Scientist: The target is a methyltransferase type 11 domain-containing protein from pomegranate, Punica granatum, possibly just one domain of it.
Target sequence: MTREILESDVYKELETVQNPPLVYPDCKIQQHSEQHSGGRAIRDILDIGCSVGISTRYLAETFPLAKVTGLDLSPYFLSVAQFKGKEDPPRAKPIRWTHANGEETGLPSNSFDLVSISLVLHELPRTATVNMMKESFRLLRPGGTLAIIDQAPNSKVLQLSPVLFTLLKSTEPFLDEYYMINFEETVRETGFVNVTSTLSDARHRTLTATVPF
Starting binder, a 93-residue helical minibinder: MSDEERGKELIKIFLEGTPEDREKAKEEIVELARREAGNKEYADIIDAFLSVMIDASKNISEEDRKEYHEIFLDGMEMAVTKGALKVWEKEQQ

Predicted starting complex, target first:
């Protein structure tokens, strides 16, 4: 019975959609930094909520001269990230994996040029999101860049798809709170300037912002 | 009732309802998708998937119900994602 569904031409055609991966928006991040960093290169990068390190390794490839840190609350994800990294070519700057809370990292202030938060905030309550924005502000140097890559709360496509919204809510308990956040306003209230958002695909956007000088 | 509240109700009717309820729920879900997205191809993708699910439900056993539910959720997510990509691509033109 379930084999009939899985073998159908309709289902097979749908499966082709499982692999448009969210493309990490390195070009938008580089462009934002070039416009607003006052000429500072991106040399110190923090990836908050790095999980098994897919985005973190992408950052290290994009910024090969940068010191990249992947931070996650799960020691198990970090163990997987470190194991997978054994197959990578040697890097001039090895990735550092750090077990910490993204809301209060314990890392020194003014230590990073880029903080990236990718596909994390939609899993968190509003208070954790606000705390991560505040922590990101503390961690970044003046002229540094915050990048948030996540579901677009104001996406017209998601608003036109109540079925999708219902499915997402069944697997993501904080999604209602997430969709109620005005991210641009909240990021500005934290102290960031040059706040811009651009859709990355039908469901996601990239928000970039600058710590003022 | 908001479209979000109606959508939740329709999914529940589809999964837990009678064969007649399931057919009616499909029609409403497809019409909701057509009306809200303004895109026929999006609605057609949803229609095709739900039609396959309805056809398969005629032979569902109690022991298969959990797997049927999981396939519905996975397949519906894929169908709506594909439809959303079609809307998004049109807006970029």
């Amino acid at each position: 019975m379930t084999r009939e569904i899985l073998e159908s031409d309709v289902y097979k055609e749908l499966e082709t959609v499982q692999n448009p991966p969210l493309v990490y928006p390195d070009c938008k991040i580089q462009q934002h930094s070039e416009q607003h960093s006052g000429g500072r290169a991106i040399r110190d990068i923090l990836d908050i909520g790095c999980s098994v390190g897919i985005s973190t390794r992408y950052l290290a490839e994009t910024f090969p001269l940068a010191k990249v840190t992947g931070l996650d609350l799960s020691p198990y994800f970090l163990s997987v990230a470190q194991f997978k990294g054994k197959e990578d070519p040697p890097r001039a700057k090895p990735i550092r994996w750090t077990h910490a809370n993204g809301e209060e990292t314990g890392l020194p202030s003014n230590s990073f040029d880029l903080v990236s938060i990718s596909l994390v905030l939609h899993e968190l309550p509003r208070t954790a999101t606000v705390n991560m924005m505040k922590e990101s502000f503390r961690l970044l140097r003046p002229g540094g860049t915050l990048a948030i890559i996540d579901q677009a709360p104001n996406s017209k496509v998601l608003q036109l798809s109540p079925v999708l919204f219902t499915l997402l809510k069944s697997t993501e308990p904080f999604l209602d709170e997430y969709y109620m956040i005005n991210f641009e306003e909240t990021v500005r209230e934290t102290g960031f300037v040059n706040v811009t958002s651009t859709l990355s695909d039908a469901r996601h956007r990239t928000l970039t912002a600058t710590v003022p000088f | 009732m908001s479209d979000e509240e109606r959508g939740k109700e329709l999914i529940k009717i589809f999964l837990e309802g009678t064969p007649e309820d399931r057919e009616k729920a499909k029609e409403e879900i497809v019409e909701l998708a057509r009306r809200e997205a303004g895109n026929k191809e999006y609605a057609d993708i949803i229609d095709a998937f739900l039609s396959v699910m309805i056809d398969a439900s005629k032979n569902i056993s109690e022991e298969d119900r959990k797997e049927y539910h999981e396939i519905f959720l996975d397949g519906m997510e894929m169908a709506v994602t594909k439809g959303a990509l079609k809307v998004w691509e049109k807006e970029q033109q």
Which surface does the binder cover?

Colleague: Mostly two stretches of the target: the N-terminal helices, with Ile5, Val10, Tyr11 and Leu14, and the helix from Lys156 to Thr171, rich in valine and leucine. Glu13, Lys169 and Arg203 add charge. Binder helices 3 and 4 make most of the contacts, helices 1 and 2 the rest. Structures and outcomes alike come from a prediction model; no experiment has tested them.

Scientist: Trial 1 has two substitutions: glycine 7 to alanine in helix 1 and leucine 85 to glutamine in helix 4. Gly7 only grazes the target's Pro162 and Thr166, and Leu85 its Val17 and Ala202. What happens?

Colleague: The modelled interface improves by a large margin, and this double variant becomes the parent. Gln85 now rests on the target's Ala202 and its side chain hydrogen-bonds to that residue's backbone, while Ala7 makes only light contact with Val163 and Leu167. A polar side chain probably suits this exposed backbone better than leucine, though the trial cannot separate the two changes.

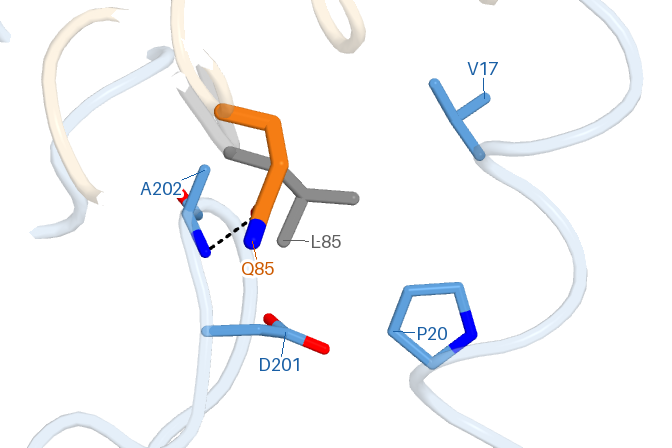
Leucine 85 to glutamine, with the old side chain gray, the new one orange and target residues including Val17 and Ala202 blue. Only one of the repeated predictions is pictured each time, with dashes for its possible hydrogen bonds; the text goes by what most predictions agree on, which may be fewer bonds.

Scientist: Trial 2 changes isoleucine 46 to phenylalanine, isoleucine 60 to methionine, isoleucine 71 to tyrosine and glutamate 91 to proline. Ile71 sits among the target's Thr2, Ile5, Leu6 and Tyr11; Ile60 meets Met1, Glu91 pairs with Lys156, and Ile46 is at the edge near Leu164.

Colleague: This set is strongly disfavored by the calculation, so the parent stays. The model no longer places the complex with confidence, which leaves no new contacts to read. Proline tends to break helices and cannot replace glutamate's charge, but any of the four could be responsible.

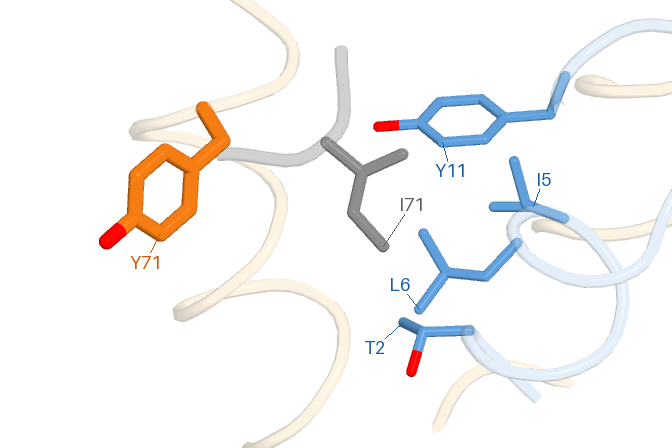
Isoleucine 71 to tyrosine, laid onto the earlier design's pose, near target residues Thr2, Ile5, Leu6 and Tyr11.

Scientist: In Trial 3, valine 80 becomes phenylalanine and glutamine 85 becomes tyrosine, both in helix 4. Val80 leans on the target's Phe165; Gln85 holds the backbone of Ala202.

Colleague: A sharp deterioration; the parent is kept. Phe80 shifts to the target's Val163 and Leu164, and Tyr85 covers Ala202 and Arg203 without the hydrogen bond. Elsewhere, binder Glu36 and Ala37 lose hydrogen bonds to Val163 and Leu160. The two larger rings may fit poorly here, but their effects are not separated.

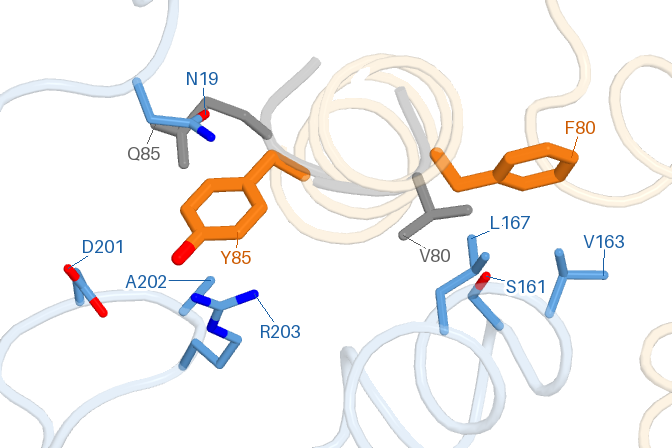
Valine 80 to phenylalanine and glutamine 85 to tyrosine, near target residues including Val163, Ala202 and Arg203.

Scientist: Trial 4 is a single substitution in helix 2, glutamate 36 to glutamine. Glu36 lies against the target's Ser161, Pro162 and Val163, and its side chain hydrogen-bonds to the backbone of Val163.

Colleague: The calculation sees essentially no difference, and the parent is unchanged. Gln36 still covers Pro162 and Val163 but loses the hydrogen bond. The retained packing may be enough to hold the prediction level, so a negative charge seems unnecessary at this position.

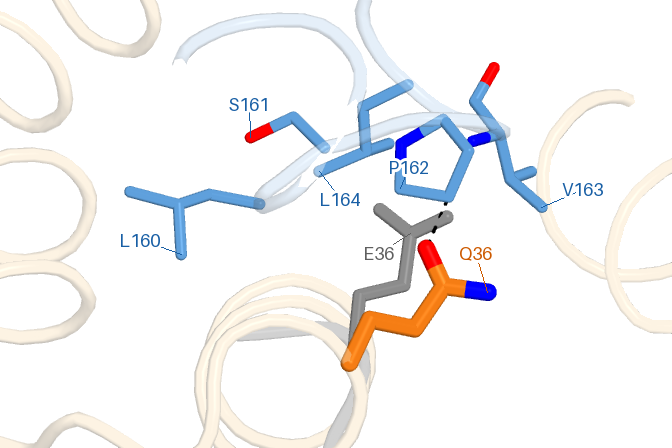
Glutamate 36 to glutamine, near target residues including Ser161, Pro162 and Val163.

Scientist: Trial 5 combines alanine 56 to serine, isoleucine 60 to glutamine, glutamate 67 to aspartate and threonine 81 to arginine. Ala56 touches the target's Ile5, Ile60 its Met1, Glu67 hydrogen-bonds to Thr2, and Thr81 rests on Val17 and Arg203.

Colleague: The modelled interface deteriorates badly, again without a confident placement, so the parent stands. Arg81 would bring a positive charge close to the target's Arg203, a plausible source of repulsion. Still, the blame cannot be assigned among four changes.

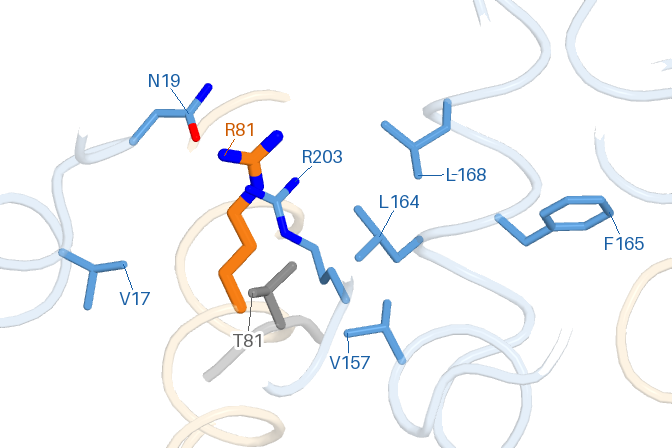
Threonine 81 to arginine, near target residues including Val17 and Arg203.

Scientist: Trial 6 pairs alanine 37 to leucine, in helix 2, with glutamate 67 to tyrosine, in helix 4. Ala37 sits close against the target's Leu160, with a hydrogen bond between their backbones. Glu67 hydrogen-bonds to Thr2.

Colleague: Strongly disfavored; no change of parent. Leu37 now touches the target's Val157 and the backbone hydrogen bond to Leu160 is gone, while Tyr67 only skims Thr2. Extra bulk at 37 may push the helices apart, although Tyr67 could share the fault.

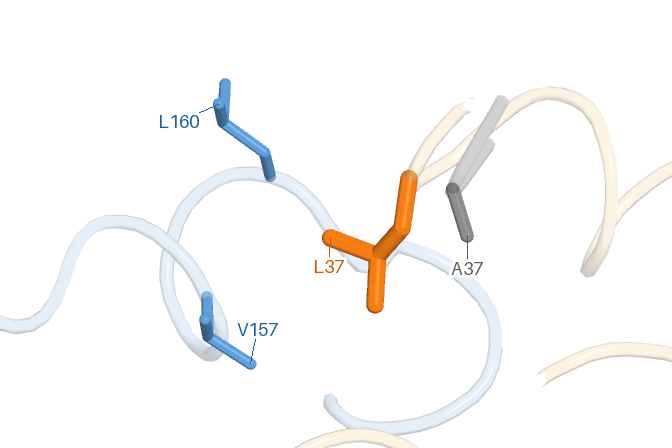
Alanine 37 to leucine, near target residues Val157 and Leu160.

Scientist: Trial 7 changes only leucine 32 to phenylalanine, in helix 2. Leu32 contacts the target's Leu164.

Colleague: The modelled interface improves plainly, and Phe32 is carried into the new parent. Its ring lies against the target's Val163 instead. With no other change, the gain belongs to this substitution; a broad aromatic ring probably suits the greasy surface there.

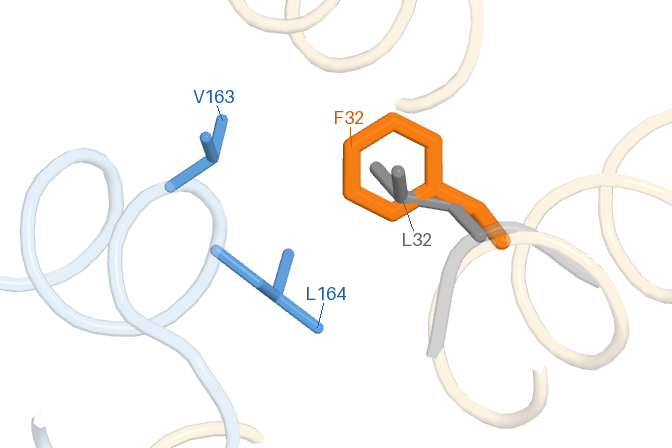
Leucine 32 to phenylalanine, near target residues Val163 and Leu164.

Scientist: Trial 8 is glutamate 63 to aspartate, in helix 4. Glu63 has no steady contact with the target.

Colleague: Nor does Asp63, and the prediction barely moves, so the parent remains. Binder Trp88 picks up the target's Leu199, far along the same helix, and the contacts do not tie that to the substitution. A like-charged swap away from the interface would be expected to matter little.

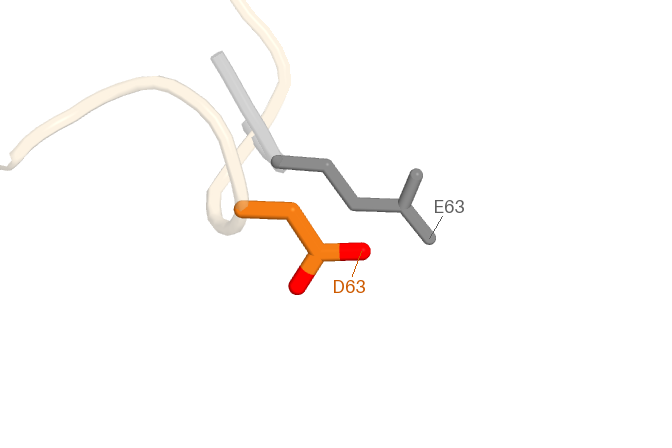
Glutamate 63 to aspartate, with no target residue close enough to be drawn.

Scientist: Trial 9 takes lysine 82 to leucine, in helix 4. Lys82 lies along the target's Glu13, Leu14 and Val17, forms a salt bridge with Glu13 and hydrogen-bonds to Thr16.

Colleague: It comes out level with the parent, which is kept. Leu82 covers the same three residues but gives up both polar contacts, and binder Lys86 forms a salt bridge with Glu13 instead. That replacement may offset the lost charge.

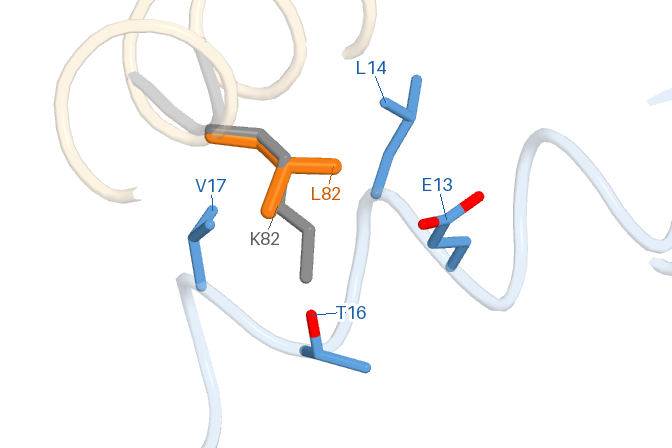
Lysine 82 to leucine, near target residues Glu13, Leu14, Thr16 and Val17.

Scientist: Trial 10 joins alanine 7 to lysine with alanine 37 to methionine. Ala7 lightly meets the target's Leu167; Ala37 is snug against Leu160, backbone hydrogen bond included.

Colleague: The calculation turns heavily against this pair, with no dependable pose, and the parent stays. Methionine, like the leucine of Trial 6, is much larger than alanine and may crowd position 37. Lys7 would also put a charge near a greasy patch, so the cause remains shared.

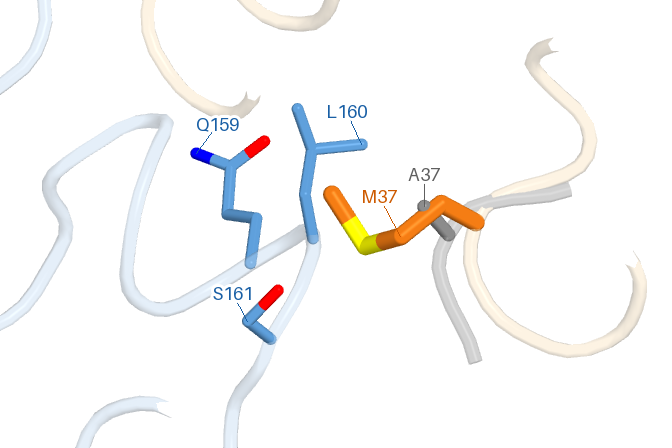
Alanine 37 to methionine, laid onto the earlier design's pose, near target residues Gln159, Leu160 and Ser161.

Scientist: Trial 11 has valine 52 to alanine, isoleucine 71 to leucine, glutamate 77 to phenylalanine and glutamine 85 to asparagine. Val52 touches the target's Ile5 and Val10, Ile71 fills the pocket around Ile5 and Tyr11, Glu77 forms salt bridges with Lys169 and Arg203, and Gln85 holds Ala202.

Colleague: The modelled interface is much worse, and the parent survives. Ala52 keeps only faint contacts, Leu71 loses Leu6 and Tyr11, and Asn85 keeps its hydrogen bond but not its packing. Phe77 lies on Phe165, Lys169 and Arg203 with no charge to offer them. Losing that acid is a likely contributor, not a proven one.

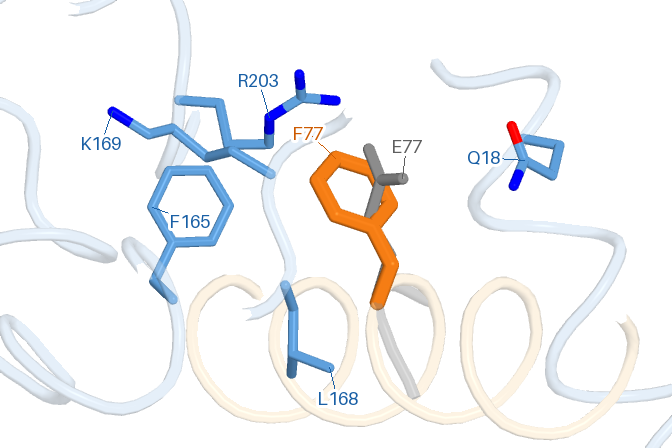
Glutamate 77 to phenylalanine, near target residues including Phe165, Lys169 and Arg203.

Scientist: Trial 12 changes valine 52 to tyrosine, in helix 3, and lysine 82 to methionine, in helix 4. Val52 again covers the target's Ile5 and Val10; Lys82 has its salt bridge to Glu13 and its hydrogen bond to Thr16.

Colleague: No real difference is predicted, so the parent holds. Tyr52 hydrogen-bonds to the target's Ser8 and keeps Val10 but leaves Ile5. Met82 still covers Glu13, Leu14 and Val17 without the polar contacts. Gains and losses may simply cancel.

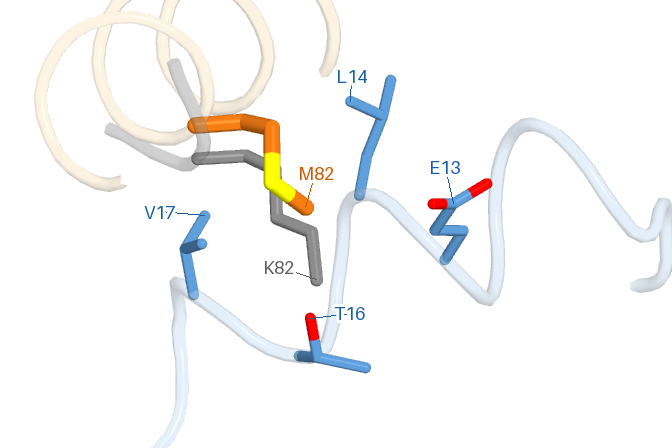
Lysine 82 to methionine, near target residues Glu13, Leu14, Thr16 and Val17.

Scientist: Trial 13 brings lysine 8 to leucine, in helix 1, and glutamate 36 to arginine, in helix 2. Lys8 lies on the target's Leu167. Glu36 covers Ser161 to Val163 and hydrogen-bonds to the backbone of Val163 and Leu164.

Colleague: This pair is favored by the calculation, clearly so, and both residues enter the new parent. Leu8 settles on the target's Val163 and Thr166; Arg36 contacts Leu160 and Pro162, its side chain hydrogen-bonding to the backbone of Gln159. Leucine probably suits the greasy patch better than a charged lysine, though Arg36 may contribute as well. Ala37's backbone hydrogen bond to Leu160 disappears here too, so that loss alone need not ruin a design.

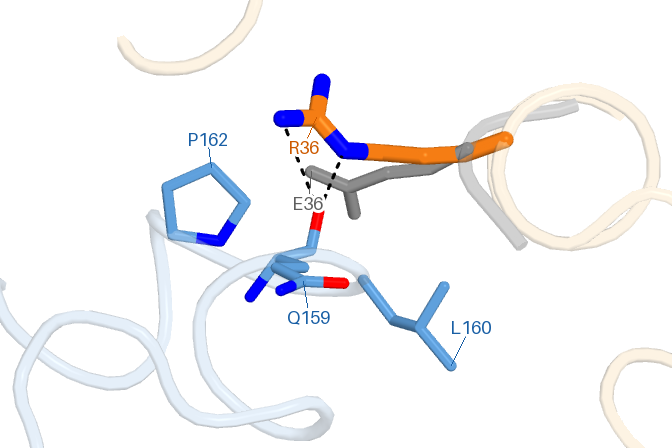
Glutamate 36 to arginine, with the old binder laid onto the new pose, near target residues Gln159, Leu160 and Pro162.

Scientist: Trial 14 puts leucine for alanine 48, in helix 3, and tryptophan for isoleucine 60, in the loop before helix 4. Ala48 rests on the target's Val10, and Ile60 just reaches Met1.

Colleague: A steep decline, without a trustworthy pose; the parent is retained. Both new side chains are larger, and either may be too big for its space, but the trial cannot say which.

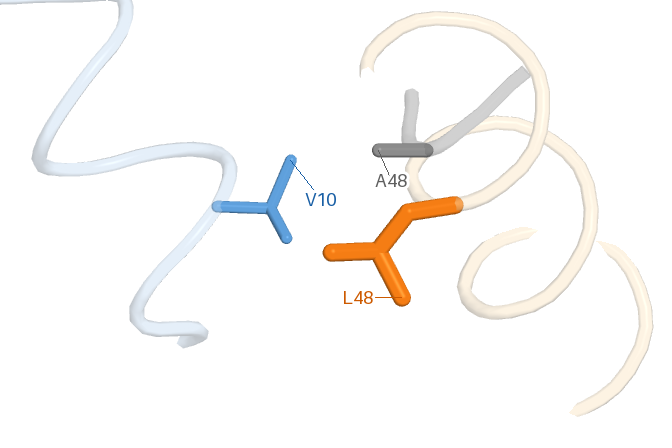
Alanine 48 to leucine, laid onto the earlier design's pose, near target residue Val10.

Scientist: Trial 15 combines valine 52 to phenylalanine, isoleucine 71 to lysine, glutamate 77 to valine and glutamate 91 to tyrosine. Val52 meets the target's Ile5, Ser8 and Val10, and Ile71 sits by Ile5 and Tyr11. Glu77 pairs with Arg203, and Glu91 with Lys156.

Colleague: The calculation disfavors it strongly, and with no confident pose the parent stays put. Two acids facing basic target residues vanish together, which probably hurts, but Lys71 in a greasy pocket could be just as harmful.

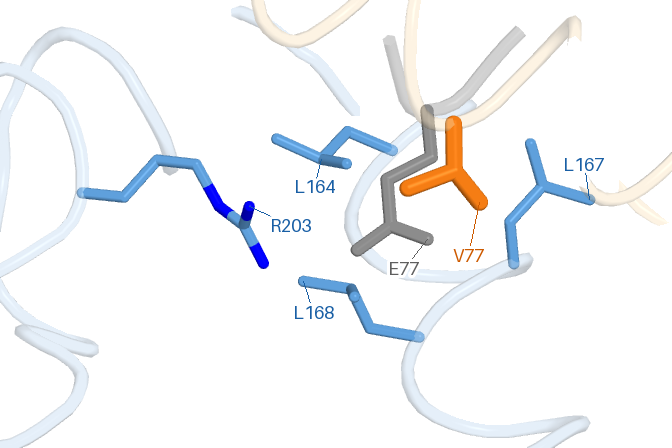
Glutamate 77 to valine, near target residues Leu164, Leu167, Leu168 and Arg203.

Scientist: Trial 16 changes four helix 4 residues: glutamate 67 to leucine, tyrosine 68 to phenylalanine, glutamate 77 to aspartate and valine 87 to isoleucine. Glu67 hydrogen-bonds to the target's Thr2, Tyr68 touches Ile5, Glu77 pairs with Arg203 while lying on Leu164 and Leu168, and Val87 meets Lys156 and Leu160.

Colleague: The modelled interface improves clearly, and all four carry forward. Leu67 stays on Thr2 without the hydrogen bond, Phe68 moves to Met1, and Ile87 keeps Lys156. Asp77 retains both leucines and the salt bridge to Arg203. Keeping the acid while adding greasy surface may help, but no single change earns the credit.

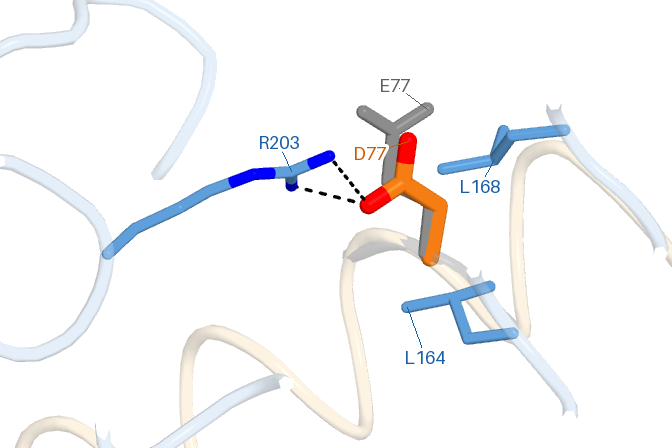
Glutamate 77 to aspartate, near target residues Leu164, Leu168 and Arg203.

Scientist: So which design ends up best?

Colleague: The one from Trial 16, predicted to be far better than the start. It carries Ala7, Leu8, Phe32, Arg36, Leu67, Phe68, Asp77, Gln85 and Ile87.
Final binder sequence: MSDEERALELIKIFLEGTPEDREKAKEEIVEFARRRAGNKEYADIIDAFLSVMIDASKNISEEDRKLFHEIFLDGMDMAVTKGAQKIWEKEQQ

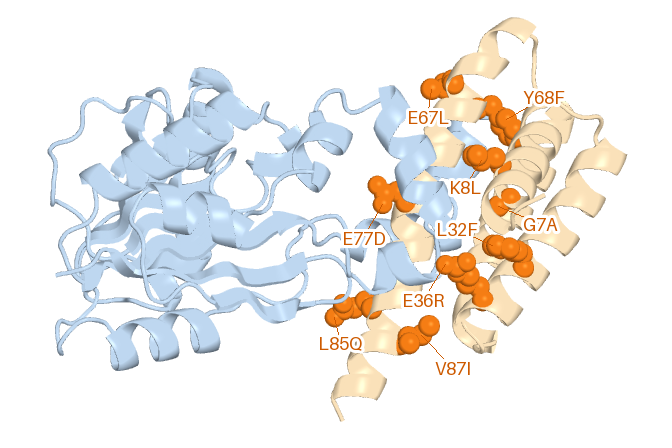
The whole final complex, target pale blue and binder pale orange, with side chains that differ from the start as orange spheres.

Scientist: What does this target want from a binder?

Colleague: The predictions favor greasy side chains against its two greasy stretches. Leu8 and Ile11 cover Val163, next to Phe32, the best-isolated gain. Val52, Met53 and Ile71 cover Ile5, and Met78 lies along Tyr11 to Gln18. At 71, tyrosine, leucine and lysine all appear only in failing combinations, so isoleucine is the safer choice.

They also favor small residues where helices sit close: alanine at 37 and 48. Larger replacements there fail each time, always alongside another change.

Charge and polarity matter at particular points. An acid at 77 faces Arg203, and either glutamate or aspartate serves; Glu91 faces Lys156. Gln85 suits the backbone of Ala202, whereas tyrosine and asparagine there occur only in losing sets. Position 82 is tolerant: lysine, leucine and methionine score alike, so its salt bridge to Glu13 looks dispensable. Position 36 accepts glutamate or glutamine equally, and arginine as part of a better pair.

What to avoid, with the doubt that grouped changes leave, is extra bulk at 37, 48 or 80, positive charge at 81 beside Arg203, and loss of the acids at 77 and 91.